An antibody Fv against a DMP19 domain protein

We start with an antibody Fv modelled against a gammaproteobacterial target, the DNA mimic protein DMP19 C-terminal domain-containing protein. Loops from both antibody chains rest on a largely helical surface.

The target: MAQEYPASYDAVSEKYEAVGFSNLSEKEQAIYTIWWLEAEVNNGGFHQYFWNSSGDHAAFALKSLNNIGATKTASLLQQAIDVAFNGKLPESRLERQNHLKIDEVSKMDKLGDLDSEFYEYSENFYEMLDAYVAK

The starting design: VH: QVQLVQSGAEVKKPGASVKVSCKGSGYEFTSNRMHWVRQAPGQRLEWIGEINPVILLIKYNQKFKGRVTLTVDISASTAYMELSSLRSEDTAVYYCARANKKYGRAMDIWGQGTLVTVSS VL: DVVMTQSPLSLPVTPGEPASISCRSSQSFLGDGEYNYSNWYLQKPGQSPQLLIYGDFLRASGVPDRFSGSGSGTDFTLKISRVEAEDVGVYYCMQNHVLQRTFGQGTKVEIK

Computed backbone of the complex, before any changes:
């Protein structure tokens, strides 16, 4: 039977709305941030991910990807941060948006190459996430 | 030449199920996601869902949750959409469409469509 | 829910003349809203849809340069610089929302 991954995202999303990000458990935070990374990159690439509110949690998503063993995907996210922000994530969404506008055509071109690598889905990071969460 | 060839028209009674096939050729089947879209007579296009054939990641339009199942047979380069508990409102042309791996992941190649008619 | 609204819904044109189709999303993505790219599709009479424009302004392979896309935020435009007889059909905008794909109502372009 086909499943929407990760299996518990709906419950985590409801809890997020009720109590906010900081009151989620570490495993719930991993589910939430990896889901939004995949959803935003799948929809409009790393540029969209960083532009939108989902990018507020990019550092946590990076840490979570490494924690679950999704090192290829973590490497792509790190490279995207390097391209977009010279390796230093801005503190706020507005600062991220302003940074993205600097050399935007060049950044979109380089981020597009990383998007293409992400779209290969060379790791099943949702399967890795589910395994991590079950521990 | 990249092609998506769908199974033939179907006539079904209310409450039945239908399974539409979509065979891809001329490209690496696992390199691209497959979307399903329908168009009821005189109405706009409506997205049903998508499947990533590599990791079997599936996303559904919530309107169809519980009634639609998307699957693939990688060895046959074929995607399937099964819609259950059919109603007369499900009468439509059903399309498969390939999402290109390029930036934006647009539906660049569409199947010819499969008419599904639900009538008593 | 995101609603995509096209204008006009019917567009009779004379060959050689320009045409313009507008599309508006019900959700704003400027400021506190979320950004999502738009696409444009053409469905010629009796045919499957075909991709024209993706990523707001990029032409799909094989699409003539008389087609161009533009816009940002909630407002998107498809322009045809010189309409040809083969351009008749129904034009759909679509927004790739993270959770859903949403099509507009369609704009029927026909030769008057």
């Amino acid at each position: 039977m086909a499943q929407e991954y990760p299996a518990s995202y709906d419950a985590v999303s409801e809890k997020y709305e009720a109590v906010g990000f900081s009151n989620l458990s570490e495993k719930e935070q991993a589910i939430y941030t990896i889901w939004w990374l995949e959803a935003e990159v799948n929809n409009g690439g790393f540029h969209q991910y960083f532009w939108n509110s989902s990018g507020d949690h990019a550092a946590f998503a990076l840490k979570s990807l490494n924690n679950i063993g999704a090192t290829k995907t973590a490497s792509l996210l790190q490279q995207a941060i390097d391209v977009a922000f010279n390796g230093k994530l801005p503190e706020s969404r507005l600062e991220r948006q302003n940074h993205l506008k600097i050399d935007e055509v060049s950044k979109m071109d380089k981020l597009g190459d990383l998007d293409s690598e992400f779209y290969e889905y060379s790791e099943n990071f949702y399967e890795m996430l589910d395994a991590y969460v079950a521990k | 030449q990249v092609q998506l060839v769908q199974s033939g028209a179907e006539v079904k009674k209310p409450g039945a199920s239908v399974k539409v096939s979509c065979k891809g050729s001329g490209y690496e089947f696992t390199s691209n996601r497959m979307h399903w879209v329908r168009q009821a007579p005189g109405q706009r296009l409506e997205w049903i869902g998508e499947i990533n054939p590599v990791i079997l990641l599936i996303k559904y339009n919530q309107k169809f949750k519980g009634r639609v199942t998307l699957t693939v047979d990688i060895s046959a380069s074929t995607a399937y959409m099964e819609l259950s508990s059919l109603r007369s409102e499900d009468t439509a042309v059903y399309y498969c469409a390939r999402a290109n791996k390029k930036y934006g992941r647009a539906m660049d190649i569409w199947g010819q469509g499969t008419l599904v008619t639900v009538s008593s | 829910d995101v609603v995509m609204t096209q204008s006009p819904l019917s567009l009779p044109v004379t060959p050689g003349e320009p045409a313009s189709i507008s599309c508006r999303s019900s959700q704003s993505f400027l400021g506190d809203g979320e950004y999502n790219y738009s696409n444009w599709y053409l469905q010629k009479p009796g045919q499957s849809p075909q991709l024209l424009i993706y990523g707001d302004f990029l032409r799909a392979s094989g699409v003539p340069d008389r087609f161009s896309g533009s816009g940002s935020g909630t407002d998107f435009t498809l322009k045809i610089s010189r309409v040809e007889a083969e351009d008749v059909g129904v034009y759909y905008c679509m927004q790739n929302h993270v959770l859903q794909r949403t099509f507009g109502q369609g704009t029927k372009v026909e030769i008057k």

All structures and outcomes here come from computation, with nothing measured. Binder residues carry H: for the heavy chain or L: for the light, and target residues have no prefix. Numbering is sequential along each chain.

H:R33 and H:E50 hydrogen-bond to N42, H:K59 forms a salt bridge with E38, and CDR-H2 lies against Y121 and Y126. CDR-L1 reaches N52, S53 and R93, while CDR-L3 covers W35 and W36. Each new design is built on, and compared with, the best so far, which we call the template.

If we apply L:G31L and L:E34K, predicted binding stays about flat. Neither residue at L:31 holds a steady contact. L:E34 has hydrogen bonds to S53 and a salt bridge with R93, but sits near the negative E40; lysine simply rests against W36 and N52. Relief from repulsion may offset the lost bonds. We keep the template.

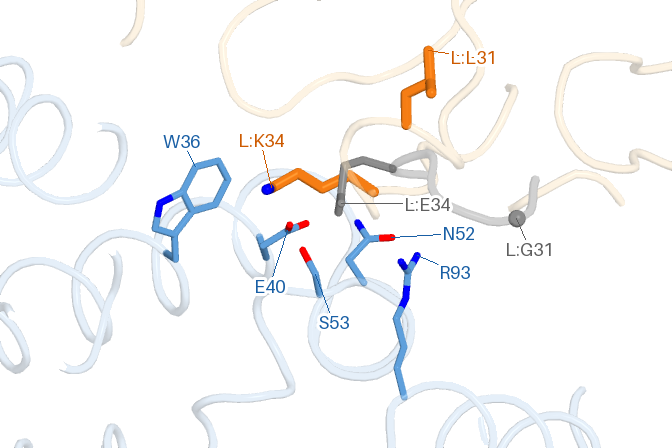
L:E34K and L:G31L, with old side chains gray, new ones orange, and target residues W36, E40, N52, S53 and R93 blue. Each close-up shows one of several predicted models, with close polar atoms joined by dashes; the text goes by what most predictions agree on, which may be fewer bonds.

In silico, the affinity of the design with H:I55P, H:K101G and H:K102P declines sharply. In the template, H:I55 lies against Y121 and N124, and both lysines only graze the target. The new design cannot be placed reliably. Two prolines and a glycine may disturb the loops, but we cannot single one out.

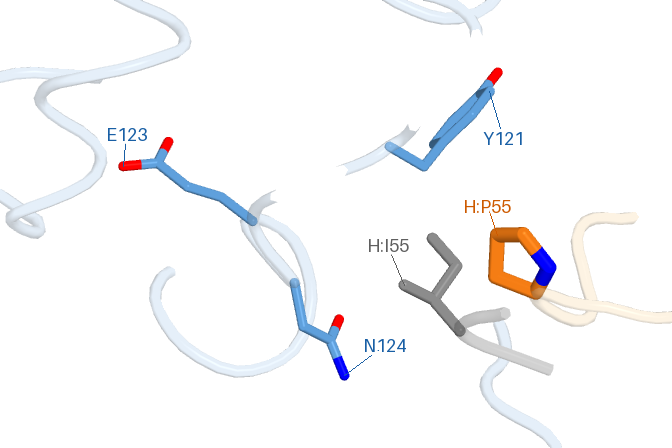
H:I55P with target residues Y121, E123 and N124.

Here's what H:K59L and H:R105D do: they leave predicted affinity about unchanged. Leucine gives up the E38 salt bridge, and aspartate trades packing on Y119 for a faint touch of N42 and N43. A new salt bridge from H:K102 to D113 may compensate. The template stands.

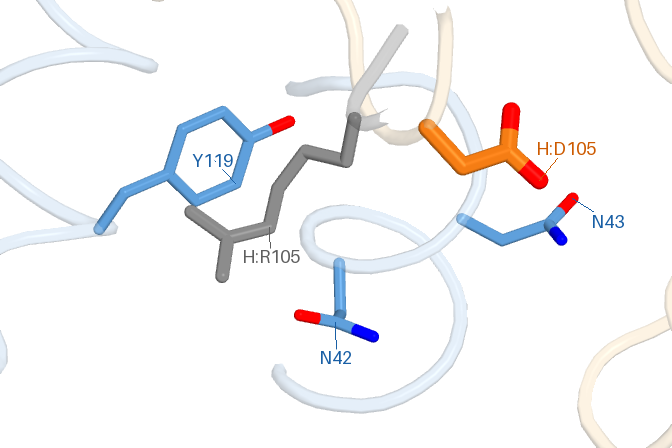
H:R105D with target residues N42, N43 and Y119.

When you put in H:I55Q and H:L57M, modelled affinity roughly holds. Glutamine keeps the packing against Y121 and N124 and adds a hydrogen bond to the Y121 backbone. Methionine keeps Y126 and also reaches Y121. These extra contacts bring no clear benefit, and neither change is kept.

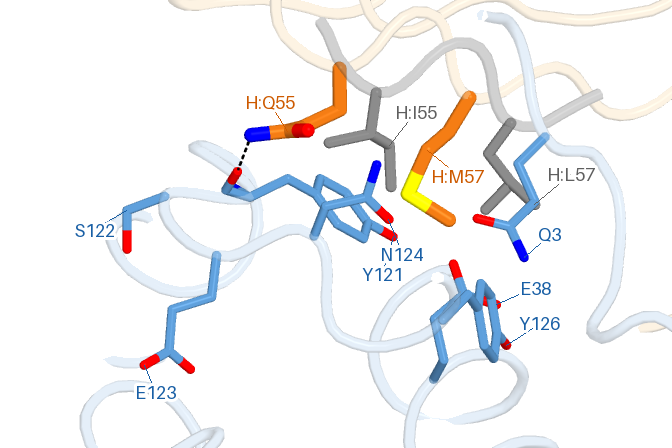
H:I55Q and H:L57M with target residues including Y121, N124 and Y126.

For the design with H:L57V, L:F57S and L:N96G, computed affinity decreases greatly. Beforehand, H:L57 touches Y126, the L:N96 backbone bonds to N43, and L:F57 has no stable contact. Valine may be too short, or glycine may loosen CDR-L3, but there is no dependable pose to check.

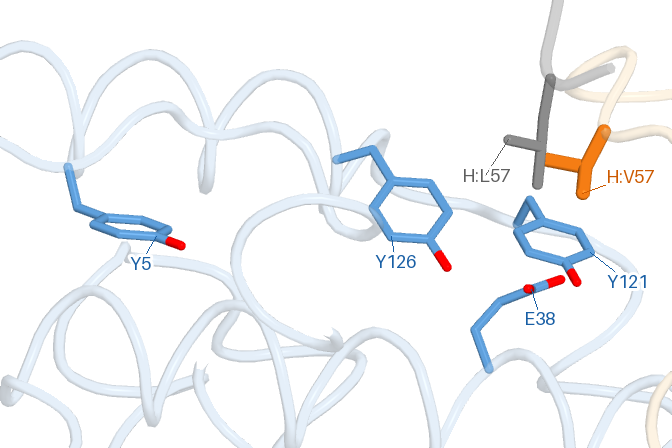
H:L57V with target residues Y5, E38, Y121 and Y126.

Under H:K59Y, L:G33Y and L:Y35L, predicted affinity moves far downward, and the binder's placement becomes uncertain. The template uses these positions for the E38 salt bridge and for backbone hydrogen bonds to R93 and N52. An earlier design tolerates losing that bridge, so crowding by a new tyrosine is one alternative explanation.

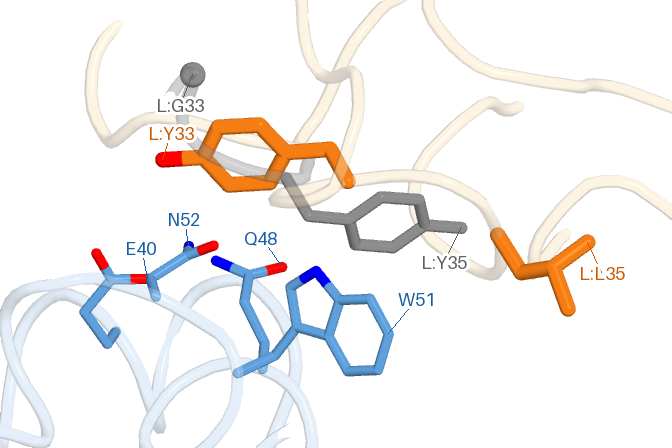
L:G33Y and L:Y35L laid onto the template's pose, with target residues E40, Q48, W51 and N52.

If we apply H:R105M and L:H97V, binding is expected to go down. Methionine packs against N42 and N43 instead of Y119, while valine, like the histidine before it, only skims the area around N43. The binder shifts, losing the bond from L:G33 to R93 and the contact of H:Y103 with M108, which may explain the decline.

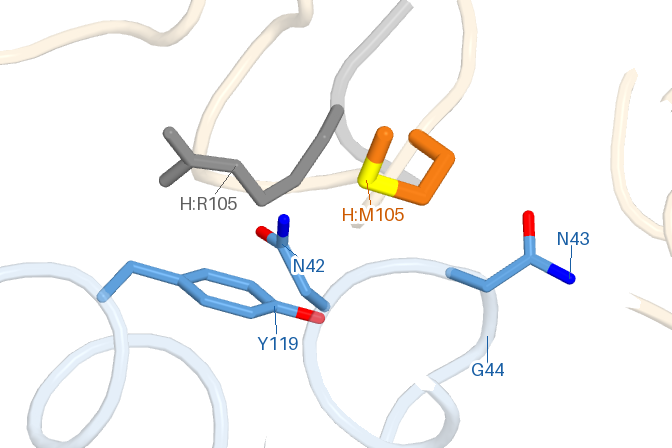
H:R105M with target residues N42, N43, G44 and Y119.

In silico, the design with H:E50D and L:N96V is on par with the template. The shorter aspartate loses the hydrogen bond to N42, and valine swaps a backbone bond to N43 for packing. Neither bond seems essential here. Our template is still the starting design.

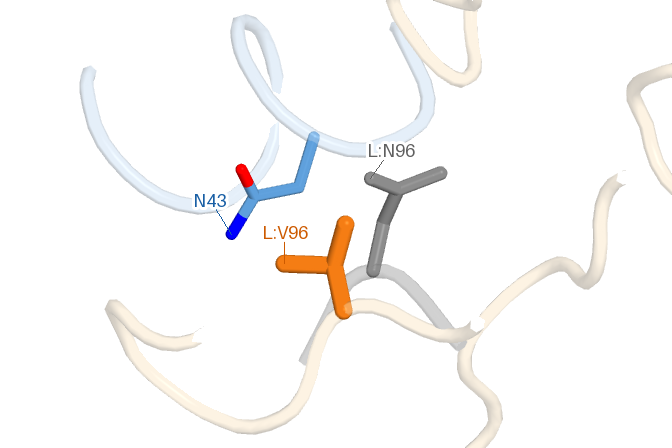
L:N96V with target residue N43.

Here's what L:G31Y and L:V98P do: they raise predicted affinity. L:31 has no steady contact before or after. Valine touches W35, W36, A39, E40 and N43; proline keeps W36 and A39, and nearby L:R101 gains a hydrogen bond to N43. Proline restricts the backbone and may hold the loop in a useful shape, though the tyrosine could contribute too. This design becomes the template.

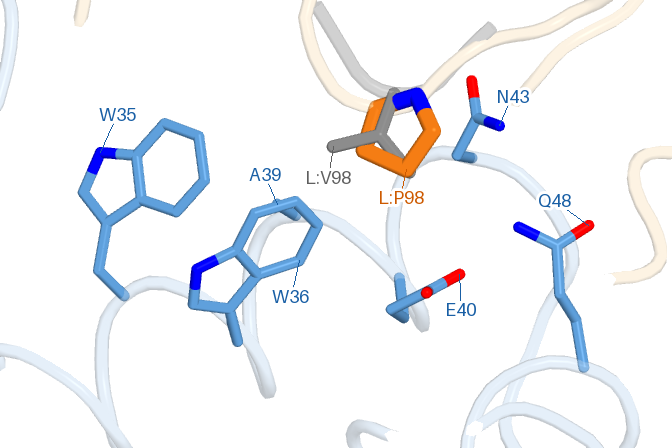
L:V98P with target residues including W35, W36, A39 and N43.

When you put in H:R105H and L:Y35N, modelled affinity falls steeply. In this template, H:R105 just brushes N42 and N43, while L:Y35 leans on W51 and bonds to N52 through its backbone. A small polar asparagine may suit the tryptophan poorly, but without a trustworthy pose the cause stays open.

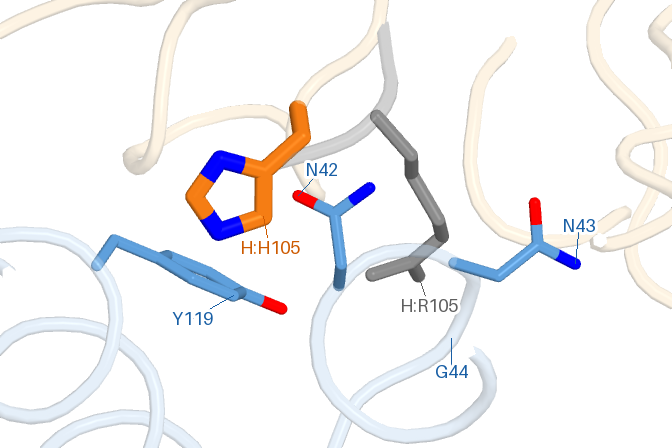
H:R105H laid onto the template's pose, with target residues N42, N43, G44 and Y119.

With H:L56Y and H:I58H, the design's computed affinity decreases. Tyrosine keeps leucine's contacts with M1 and A2 but loses a backbone-to-backbone bond with Q3. Histidine, like isoleucine, touches A2 and bonds to Q3, and it adds E4. Nearby, H:N52 loses Y121 and H:L57 loses E4, although H:I55 gains Y126. These mixed contacts don't clearly explain the drop, and the template stays.

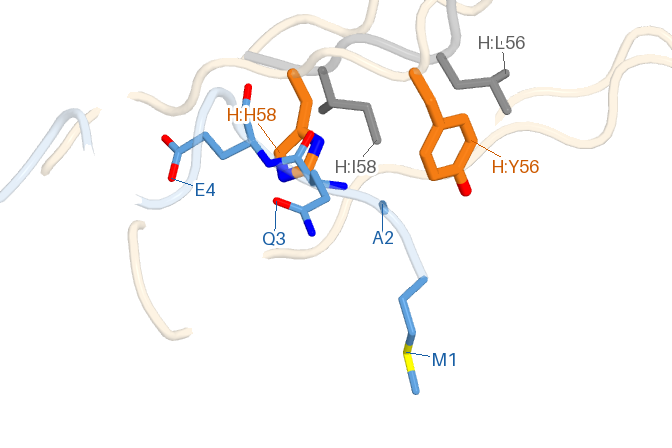
H:L56Y and H:I58H with target residues M1, A2, Q3 and E4.

Under H:K102Y, L:Y35F and L:P98L, predicted affinity drops a long way, leaving no reliable pose. The changes remove the charge that pairs with D113, alter the ring against W51, and replace the proline on W36 and A39. Losing the salt bridge or the loop's stiffness could matter; we cannot separate the effects.

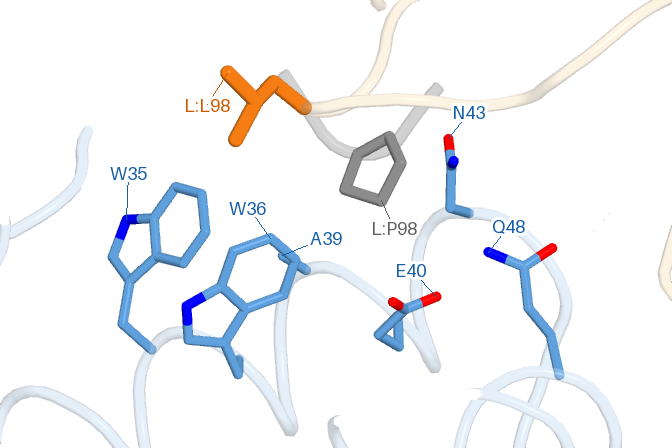
L:P98L with target residues including W35, W36 and A39.

If we apply L:D32E, L:Y35I and L:L58N, predicted binding goes up. L:32 goes from grazing R93 to bonding with it through the backbone, so we are not seeing a new salt bridge. Isoleucine preserves tyrosine's W51 packing and backbone bond to N52, suggesting that a ring is unnecessary. L:58 still makes no steady contact, and CDR-H2 loses some hold on the target's N-terminus. All three changes enter the template, with their separate shares unknown.

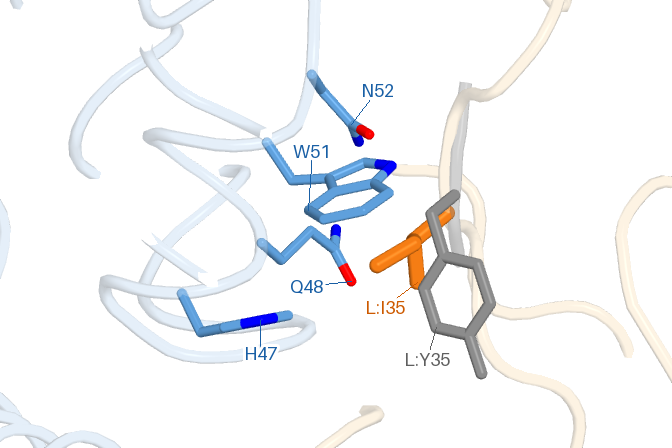
L:Y35I with target residues H47, Q48, W51 and N52.

In silico, the design with H:V54K and H:I58T improves on the template's affinity. Lysine keeps valine's packing against Y121 and reaches the E120 backbone with a hydrogen bond. Threonine only skims the N-terminal stretch where isoleucine packs, and elsewhere H:Y103 gains a hydrogen bond to D115. The new polar contacts may outweigh the lost packing. We keep both changes.

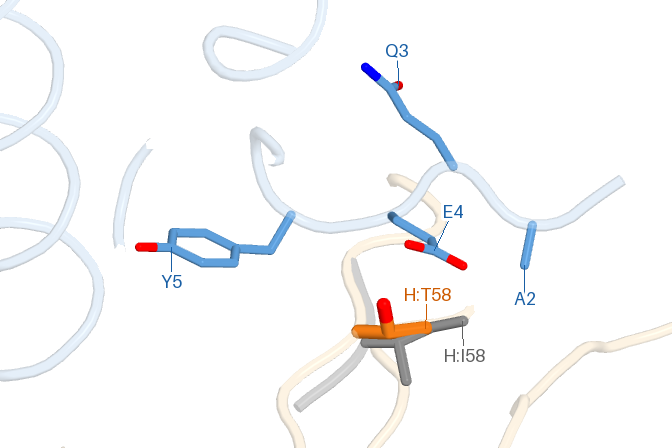
H:I58T with target residues A2, Q3, E4 and Y5.

That is our best design, predicted to bind far better than the start, with a confidently modelled interface. It carries H:V54K, H:I58T, L:G31Y, L:D32E, L:Y35I, L:L58N and L:V98P.

The final sequence: VH: QVQLVQSGAEVKKPGASVKVSCKGSGYEFTSNRMHWVRQAPGQRLEWIGEINPKILLTKYNQKFKGRVTLTVDISASTAYMELSSLRSEDTAVYYCARANKKYGRAMDIWGQGTLVTVSS VL: DVVMTQSPLSLPVTPGEPASISCRSSQSFLYEGEINYSNWYLQKPGQSPQLLIYGDFNRASGVPDRFSGSGSGTDFTLKISRVEAEDVGVYYCMQNHPLQRTFGQGTKVEIK

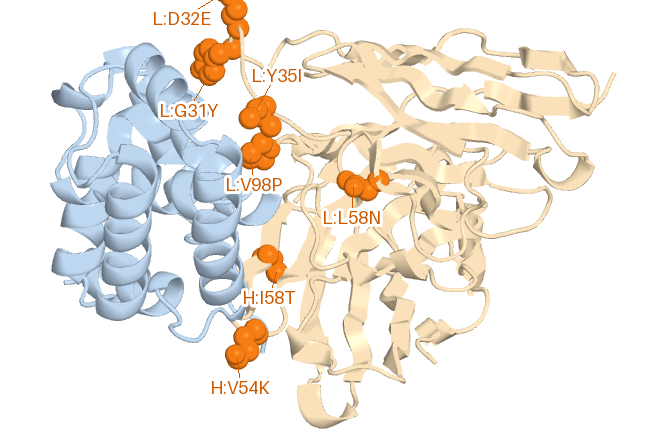
The final complex, with the target pale blue, the binder pale orange, and side chains that differ from the start as orange spheres.

So what does this target want? Every change comes with companions, so the lessons are inferences. On the light chain, the predictions favor proline at L:98 and leucine at L:99 against W35 and W36, with L:R101 bonding to N43. They favor a CDR-L1 whose backbone meets R93 and N52, with tyrosine at L:31, glycine at L:33 and isoleucine at L:35 against W51. Hydrophobicity at L:35 is no guarantee, since leucine and phenylalanine both appear in much poorer designs.

On the heavy chain, they favor positive side chains at H:33 and H:59 facing E38, although H:59 can tolerate leucine. They also favor a long hydrogen-bond donor at H:54 together with threonine at H:58, medium-sized side chains at H:55 and H:57 along Y121, N124 and Y126, and tyrosine at H:103 toward D115. H:R105 bonds to N42, but its charge appears dispensable.

The predictions argue against the combinations that put prolines into CDR-H2 and CDR-H3, bulk at L:33, or rings at both H:56 and H:58. And they suggest that adding contacts is not enough by itself to make a better design.